The starting design is an 82-residue minibinder that lays its second and third helices against a STAS domain-containing protein from Streptomyces.

Target sequence: MNAVTPAVLVLSGPVARDEVPGLCDDVRELLAVTGAGVVVCDVAGLGPPGLAAVDLLARLELAARRAGGRTRLRDPDPALRSLLRFLGLGLQVEGEVEEREPALGVEEEVEPGQPAV

Starting binder sequence: MTNFERFLELVKDYNSDPDADFMIEIFYDDVRDTDLSEEELRNEIIDYLNLFFNGELSPERIKELADVALKVALERVREAEQ

This is the structural model for those sequences.
């Protein structure tokens, strides 16, 4: 097995709004248990891309950040990828290089351990 | 000017009309579907806006935006319940 392998959270079908808090708890728990700093969200089976899917993924990322980690998206549909990029959300796709291209503006220049000035 | 127009004005320098409608729809859903207090809702909106703007806005600007967004969401919940 790999030394430190992120847990994978598989998201399938439309996710009801009521399920979102539990998924956020799962993200927090997986980060705590694995210590990997990242939870991979497998979204290949999430269904048609739409605003509800984007909202879910944004909330999972927020839960991860509050727990000191991040999410990483596995296998997003091309339309979902386009929507995420269009909206400028700070979500990371597995296998992509996340360098200097968040939205149009200044990307996060704030380094770890210090909020923006 | 409507609160939605105020929200649009505050986000105008940041790309995309869909962003404003998307954000308000999400916040509307929060107001409608949770029993969070207004202060709790505001804090959730602040967190979401910080993710959305990726740290581009000052905390003061984000708080200002969140106050207006919450007003819009509350108005839409009342409108939908008529």
């Amino acid at each position: 097995m790999n030394a430190v392998t992120p847990a994978v959270l598989v998201l399938s079908g439309p996710v009801a709004r009521d399920e979102v808090p539990g998924l956020c708890d799962d993200v927090r728990e997986l980060l705590a248990v694995t210590g990997a700093g990242v939870v991979v969200c497998d979204v290949a089976g999430l269904g048609p891309p739409g605003l509800a899917a984007v909202d879910l993924l944004a909330r999972l990322e927020l839960a991860a950040r509050r727990a000191g980690g991040r999410t990483r998206l596995r296998d997003p549909d091309p339309a979902l990828r386009s929507l995420l990029r269009f909206l400028g959300l700070g979500l990371q796709v597995e296998g992509e290089v996340e360098e200097r291209e968040p939205a149009l503006g200044v990307e996060e220049e704030v380094e770890p351990g210090q909020p923006a000035v | 000017m409507t609160n939605f127009e105020r929200f649009l004005e505050l986000v105008k320098d940041y790309n995309s009309d869909p962003d404003a409608d998307f954000m308000i729809e999400i916040f509307y859903d929060d107001v409608r579907d949770t029993d969070l207090s207004e202060e709790e809702l505001r804090n959730e909106i602040i967190d979401y806006l910080n993710l959305f703007f990726n740290g581009e806005l000052s905390p003061e600007r984000i708080k200002e935006l969140a106050d207006v967004a919450l007003k819009v969401a509350l108005e839409r919940v009342r409108e939908a319940e008529q």

Binder Phe22, Tyr48, Leu51 and Phe52 cover a largely hydrophobic surface that includes target Leu51, Val54, Ala58, Leu62, Leu87 and Leu89, and Tyr48 also hydrogen-bonds to target Asp55. Around this patch, acidic binder residues pair with target Arg17, Arg59 and Arg66. However plausible, all structures and binding effects described here are computed, not measured.

## Step 1: I26Y and D47I

Together, I26Y and D47I give a far poorer predicted binder, and the starting design remains the parent. In the parent, Ile26 lies against target Asp55, while Asp47 touches target Leu62 and pairs with Arg66. The variant cannot be placed reliably; crowding by tyrosine and loss of the salt bridge are both possible causes.

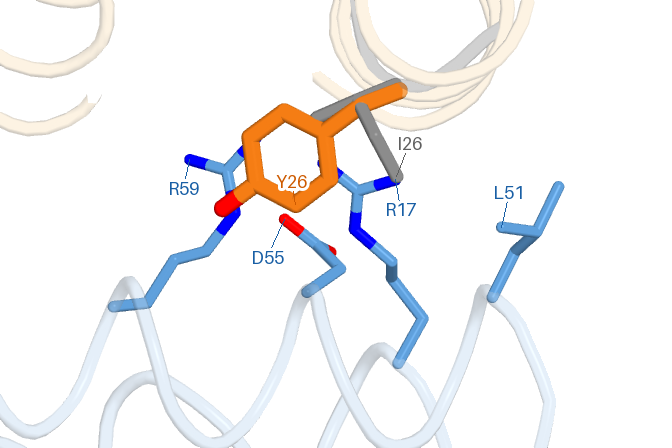
I26Y laid onto the parent's pose, with the old side chain gray, the new one orange and target Arg17, Leu51, Asp55 and Arg59 blue. Only one of the repeated predictions is pictured each time, with dashes for its possible hydrogen bonds; a bond that most other predictions lack is treated as absent in the text.

## Step 2: D29R

D29R is predicted to boost binding and is carried forward. Aspartate's salt bridge to target Arg17 gives way to arginine packing against target Leu51, which binder Glu25 and Ile26 now also contact. Better coverage of this leucine plausibly outweighs the lost charge pair.

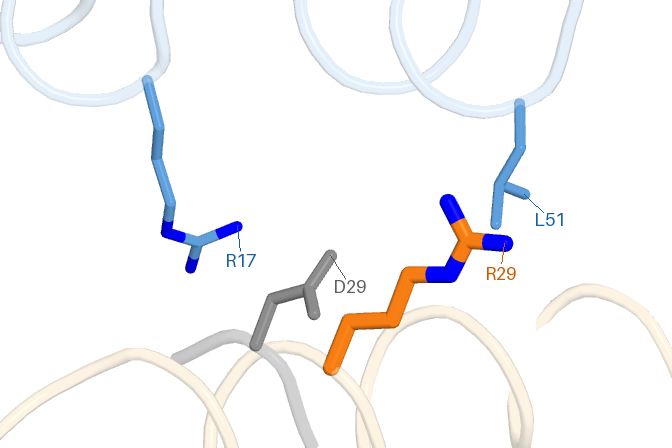
D29R beside target Arg17 and Leu51.

## Step 3: F22M and Y48K

With F22M and Y48K, predicted affinity falls sharply, so the parent stands. Phe22 had covered target Leu51, Val54 and Leu87, and Tyr48 had hydrogen-bonded to target Asp55. No dependable pose emerges without these rings, and the two effects cannot be separated.

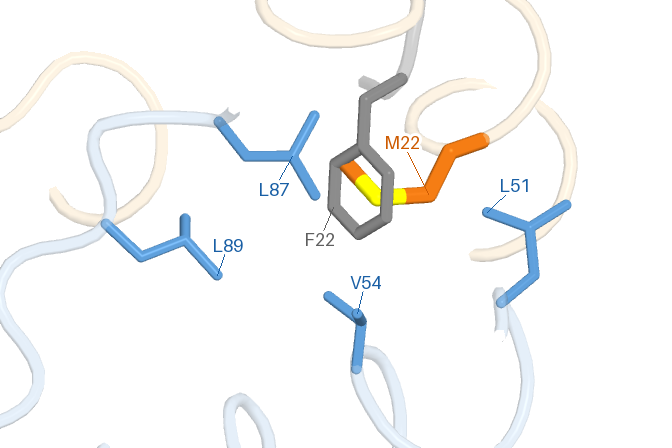
F22M among target Leu51, Val54, Leu87 and Leu89.

## Step 4: Y48N

Y48N alone greatly underperforms in silico and is dropped. Its binding mode is uncertain, but asparagine is probably too short and polar to reproduce tyrosine's reach to target Asp55 and its packing against Ala58 and Arg59.

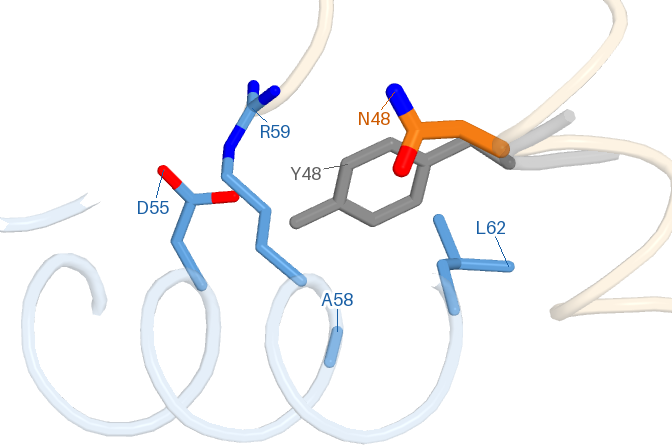
Y48N overlaid on the parent's pose, near target Asp55, Ala58, Arg59 and Leu62.

## Step 5: D19V and D30L

The variant carrying D19V and D30L is expected to be a stronger binder and becomes the parent. Asp19 touched target Leu87, whereas valine also reaches Phe86, putting a nonpolar side chain on a nonpolar patch. Leu30 gives up salt bridges to target Arg17 and Arg59 and only grazes the latter. The contacts suggest a benefit from valine, though neither mutation is tested alone.

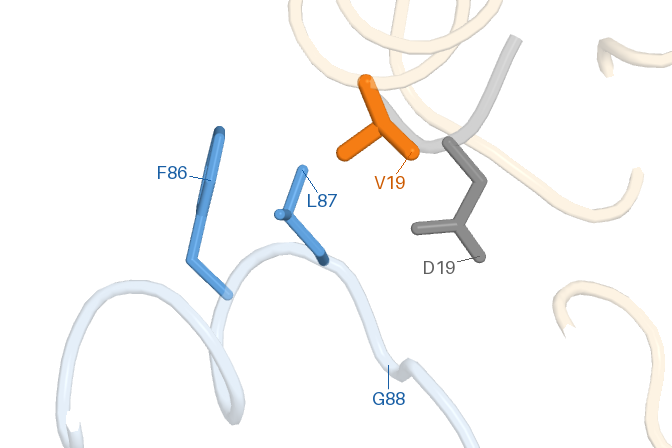
D19V next to target Phe86, Leu87 and Gly88.

## Step 6: I26T and L51V

Combining I26T with L51V is predicted to diminish binding severely, and neither is kept. In the parent, Ile26 rests on target Leu51, and the binder's own Leu51 sits among target Ala58, Leu62, Leu89 and Gly90. Smaller side chains may leave these sites underfilled, although there is no trustworthy pose to confirm it.

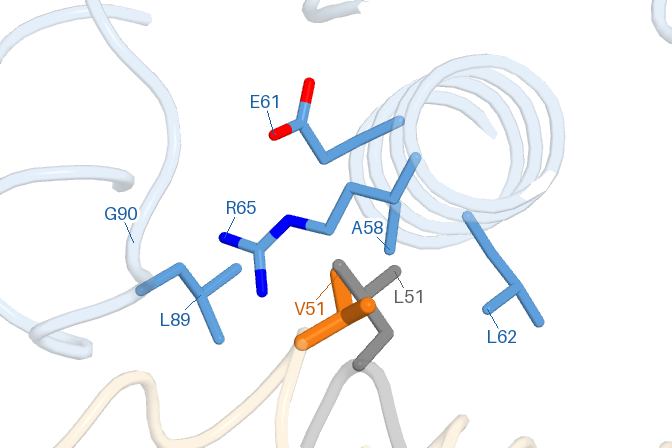
Binder L51V facing target Ala58, Leu62, Leu89 and Gly90.

## Step 7: V19S and D33E

V19S with D33E yields a much poorer predicted binder, leaving the parent unchanged. The variant has no well-defined placement. Polar serine presumably forfeits valine's packing on target Phe86 and Leu87, while glutamate preserves the charge with which Asp33 engages target Arg17.

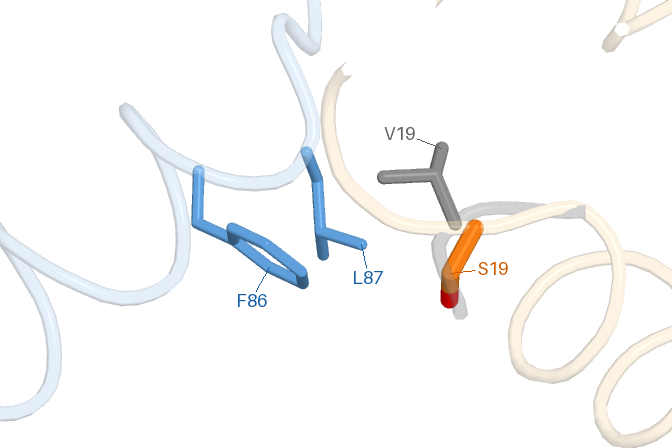
V19S superimposed on the parent's pose, beside target Phe86 and Leu87.

## Step 8: E25F and D33W

Predicted affinity drops steeply with E25F and D33W, and both are discarded. Bulky aromatics replace Glu25, which lies on target Leu51, and Asp33, which pairs with target Arg17. Poor fit or lost charge could be responsible, but the modelled complex is too uncertain to say.

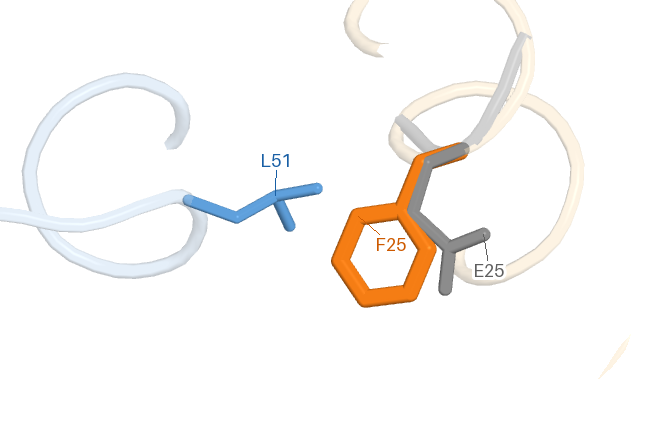
E25F placed on the parent's pose, next to target Leu51.

## Step 9: Y48F

Y48F is expected to make a much weaker binder and is not retained. Phenylalanine still packs against target Ala58, Arg59 and Leu62, but the hydrogen bonding to Asp55 disappears, and binder Leu51 loses touch with target Gly90. Since only a hydroxyl is removed, that group appears to be a key anchor.

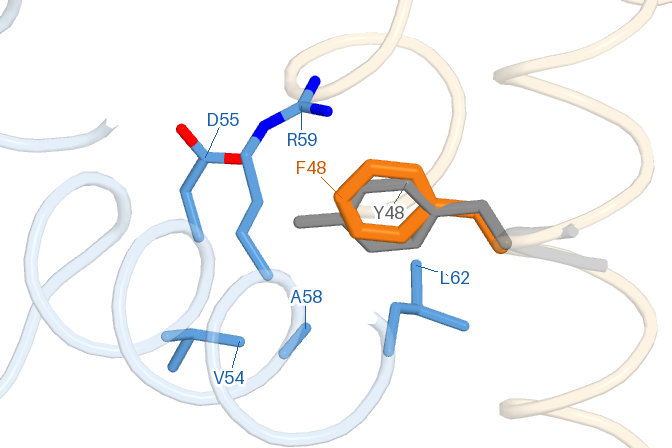
Y48F among target Asp55, Ala58, Arg59 and Leu62.

## Step 10: N15K and F52W

The pair N15K and F52W outperforms the parent in silico, and both are adopted. Phe52 contacted target Leu89; tryptophan also packs against Leu87 and hydrogen-bonds to its backbone, a bond that phenylalanine's ring cannot offer. Lys15 brushes target Leu87 and Gly88, where asparagine had no lasting contact. Either mutation may contribute.

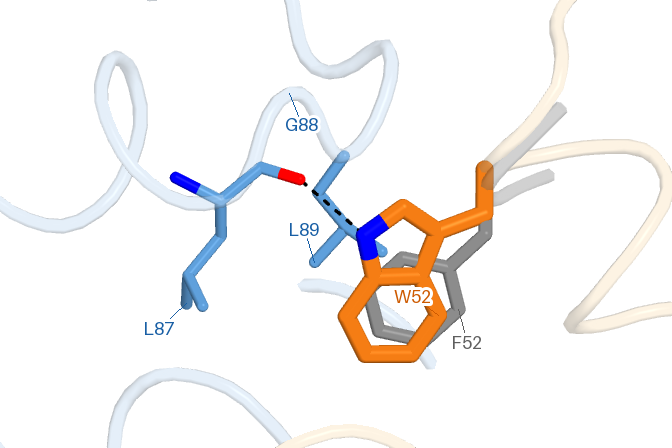
F52W against target Leu87, Gly88 and Leu89.

## Step 11: I26A and W52F

I26A plus the reversion W52F gives a poorer predicted binder, so the parent is kept. Ala26 makes a backbone hydrogen bond to target Arg59 but lacks isoleucine's packing on target Leu51 and Asp55. Phe52 keeps target Leu89 and releases Leu87. Reduced packing is a likely cause, though this step cannot say at which site.

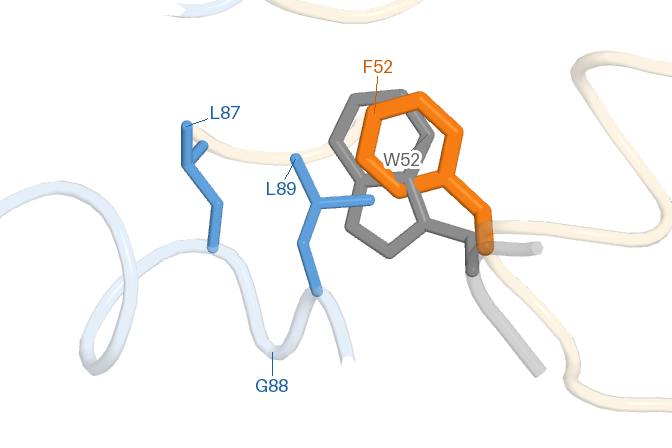
W52F beside target Leu87, Gly88 and Leu89.

## Step 12: Y48R

Y48R is predicted to diminish binding greatly and is set aside. Arginine could in principle pair with target Asp55, yet no convincing pose results. A flexible, charged chain seems a poor substitute for a ring seated on target Ala58 and Leu62.

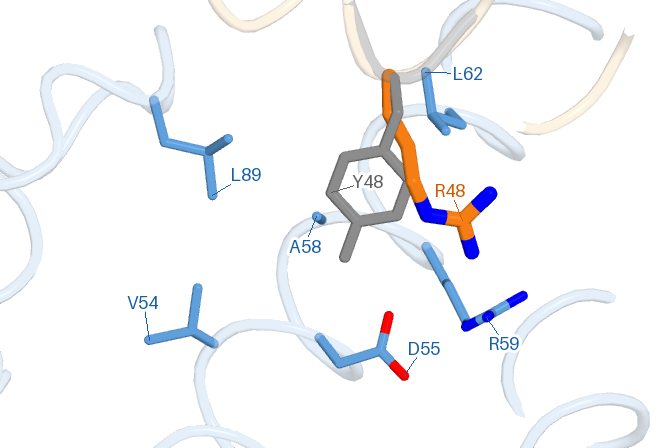
Y48R laid onto the parent's pose, with target Asp55, Ala58, Arg59 and Leu62.

## Step 13: T34W and W52K

With T34W and W52K, the design underperforms by a wide margin in silico and is rejected. Thr34 only skimmed target Arg17, whereas tryptophan contacts target Pro21 and Arg59. Lys52 hydrogen-bonds to the target backbone at Leu87 and Gly88 but loses tryptophan's packing on Leu87. Binder Tyr48 also loses its bond to target Asp55, and the new contacts apparently fail to compensate.

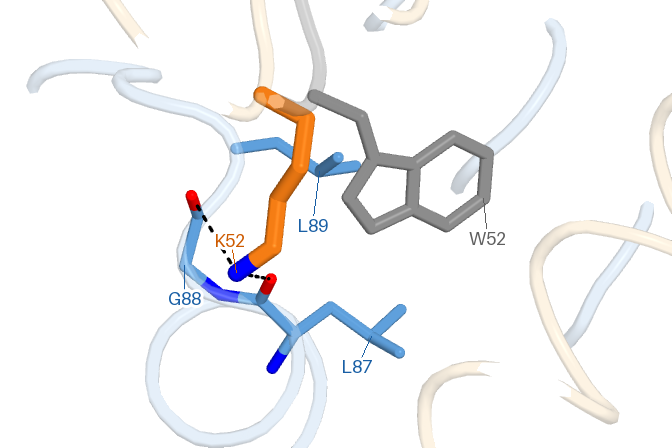
W52K alongside target Leu87, Gly88 and Leu89.

## Step 14: P18Y and D47L

P18Y and D47L make for a far poorer predicted binder, and the parent stays. Tyr18 packs against target Phe86, which proline hardly reached. Leu47, however, loses aspartate's salt bridge to target Arg66 and most of its contact with Leu62. As in step 1, a role for the acid is suggested but not isolated.

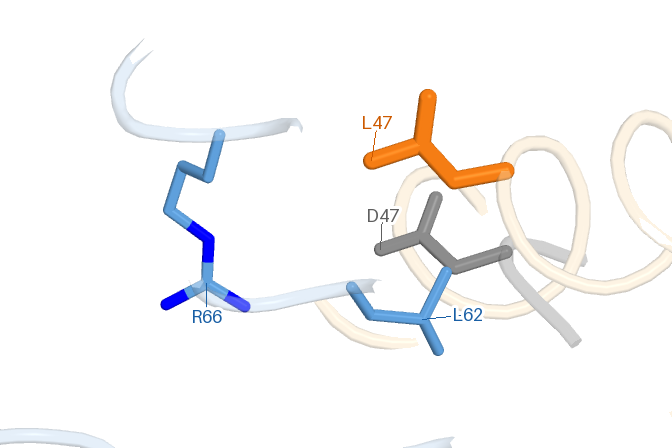
D47L near target Leu62 and Arg66.

## Step 15: D33E

D33E leaves predicted affinity essentially unchanged and is not taken up. Either acid lies against target Arg17, with a salt bridge now replacing a backbone hydrogen bond, and added contacts elsewhere bring no evident benefit. This tolerance points to V19S as the likelier cause of the loss in step 7.

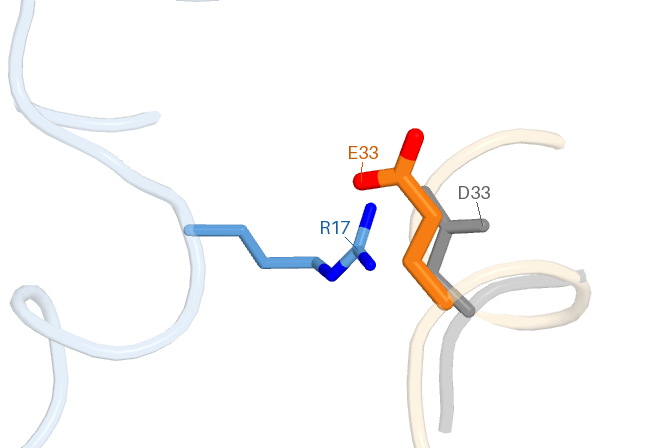
D33E beside target Arg17.

## Step 16: W52F and L74K

Predicted affinity rises with W52F and L74K, and this variant becomes the parent. Phe52 retains target Leu89 but gives up tryptophan's contacts with Leu87, while position 74, on the binder's fourth helix, makes no persistent target contact before or after. Binder Arg29 gains a salt bridge to target Asp55 but also approaches the like-charged Arg17. The contacts do not clearly explain the gain, although the result casts suspicion on I26A in step 11.

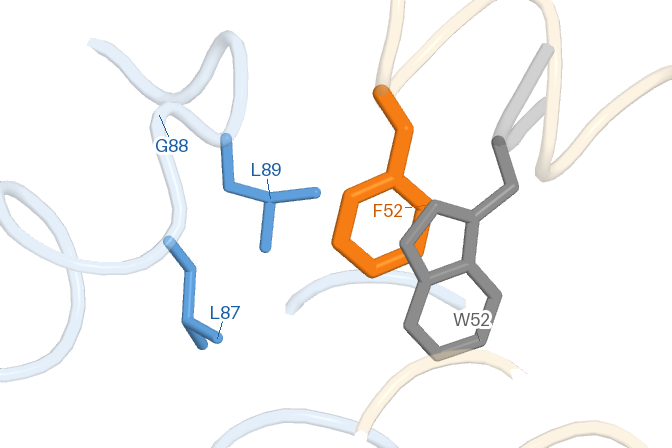
W52F with target Leu87, Gly88 and Leu89.

## Step 17: F22K and E25Q

F22K with E25Q is expected to produce a much weaker binder, and neither is carried forward. Lys22 contacts target Phe86 and Leu87, abandoning phenylalanine's hold on target Leu51 and Val54, and Gln25 scarcely reaches the target Leu51 that glutamate covered. Salt bridges to target Asp55 and Arg66 also lapse. Placing a charge in this hydrophobic site is probably costly.

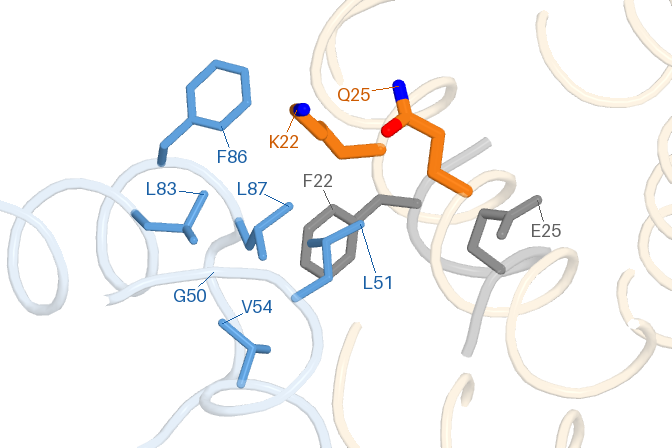
F22K and E25Q among target Leu51, Val54, Phe86 and Leu87.

## Step 18: E25Q and Y48K

When E25Q accompanies Y48K, predicted affinity falls far below that of the parent, which is retained. No reliable complex is obtained. Glutamine may loosen the contact with target Leu51, but losing tyrosine from target Asp55, Ala58 and Leu62 is the likelier cause, given the other substitutions at binder position 48.

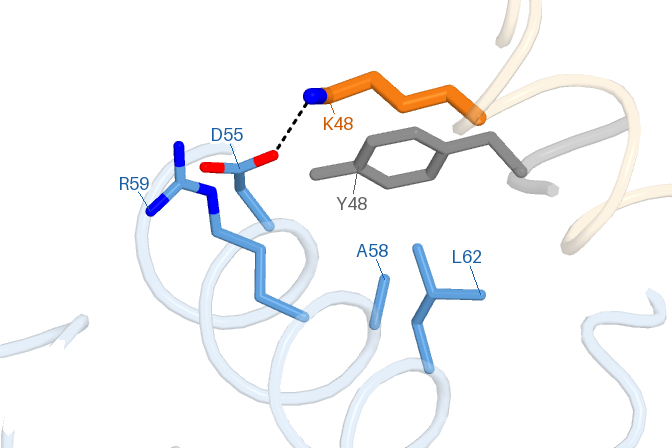
Y48K facing target Asp55, Ala58, Arg59 and Leu62.

## Step 19: R32Y and L51R

R32Y and L51R together underperform heavily in silico and are not adopted. Arg32 had no stable target contact, whereas binder Leu51 nestled among target Ala58, Leu62, Leu89 and Gly90. The variant's placement is uncertain, but a long, charged arginine probably suits that nonpolar site poorly.

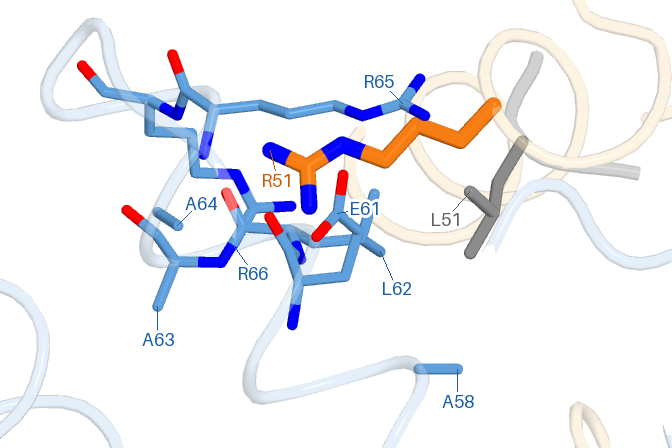
Binder L51R overlaid on the parent's pose, near target Ala58, Glu61, Leu62 and Arg65.

## The final design and the target's preferences

The best design is the step 16 variant, a far better predicted binder than the start. It carries N15K, D19V, D29R, D30L and L74K.

Final binder sequence: MTNFERFLELVKDYKSDPVADFMIEIFYRLVRDTDLSEEELRNEIIDYLNLFFNGELSPERIKELADVALKVAKERVREAEQ

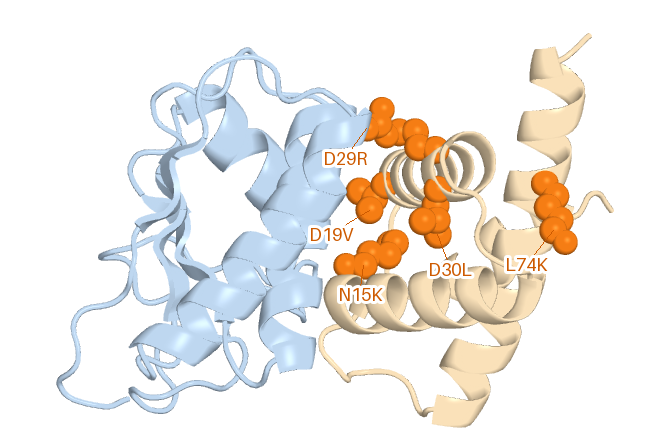
The final complex, with the target pale blue, the binder pale orange and side chains that differ from the start as orange spheres.

The predictions favor a hydrophobic interface anchored by binder Tyr48, whose ring covers target Ala58 and Leu62 while its hydroxyl bonds to Asp55. Evidence elsewhere comes mostly from paired mutations. It supports an aromatic Phe22 against target Leu51, Val54 and Leu87, a nonpolar Val19 against target Phe86 and Leu87, and full-sized aliphatic side chains at binder positions 26 and 51. Binder position 52 accommodates phenylalanine or tryptophan over target Leu89.

At the rim, the predictions favor arginine over aspartate at binder position 29, an acid at 47 facing target Arg66, and either acid at 33 near target Arg17. Some salt bridges appear dispensable, including those of the original Asp29 and Asp30. The changes to avoid, by these predictions, are replacing Tyr48, even with phenylalanine, shrinking the aliphatic side chains at 26 and 51, and introducing charge at binder positions 22, 51 or 52.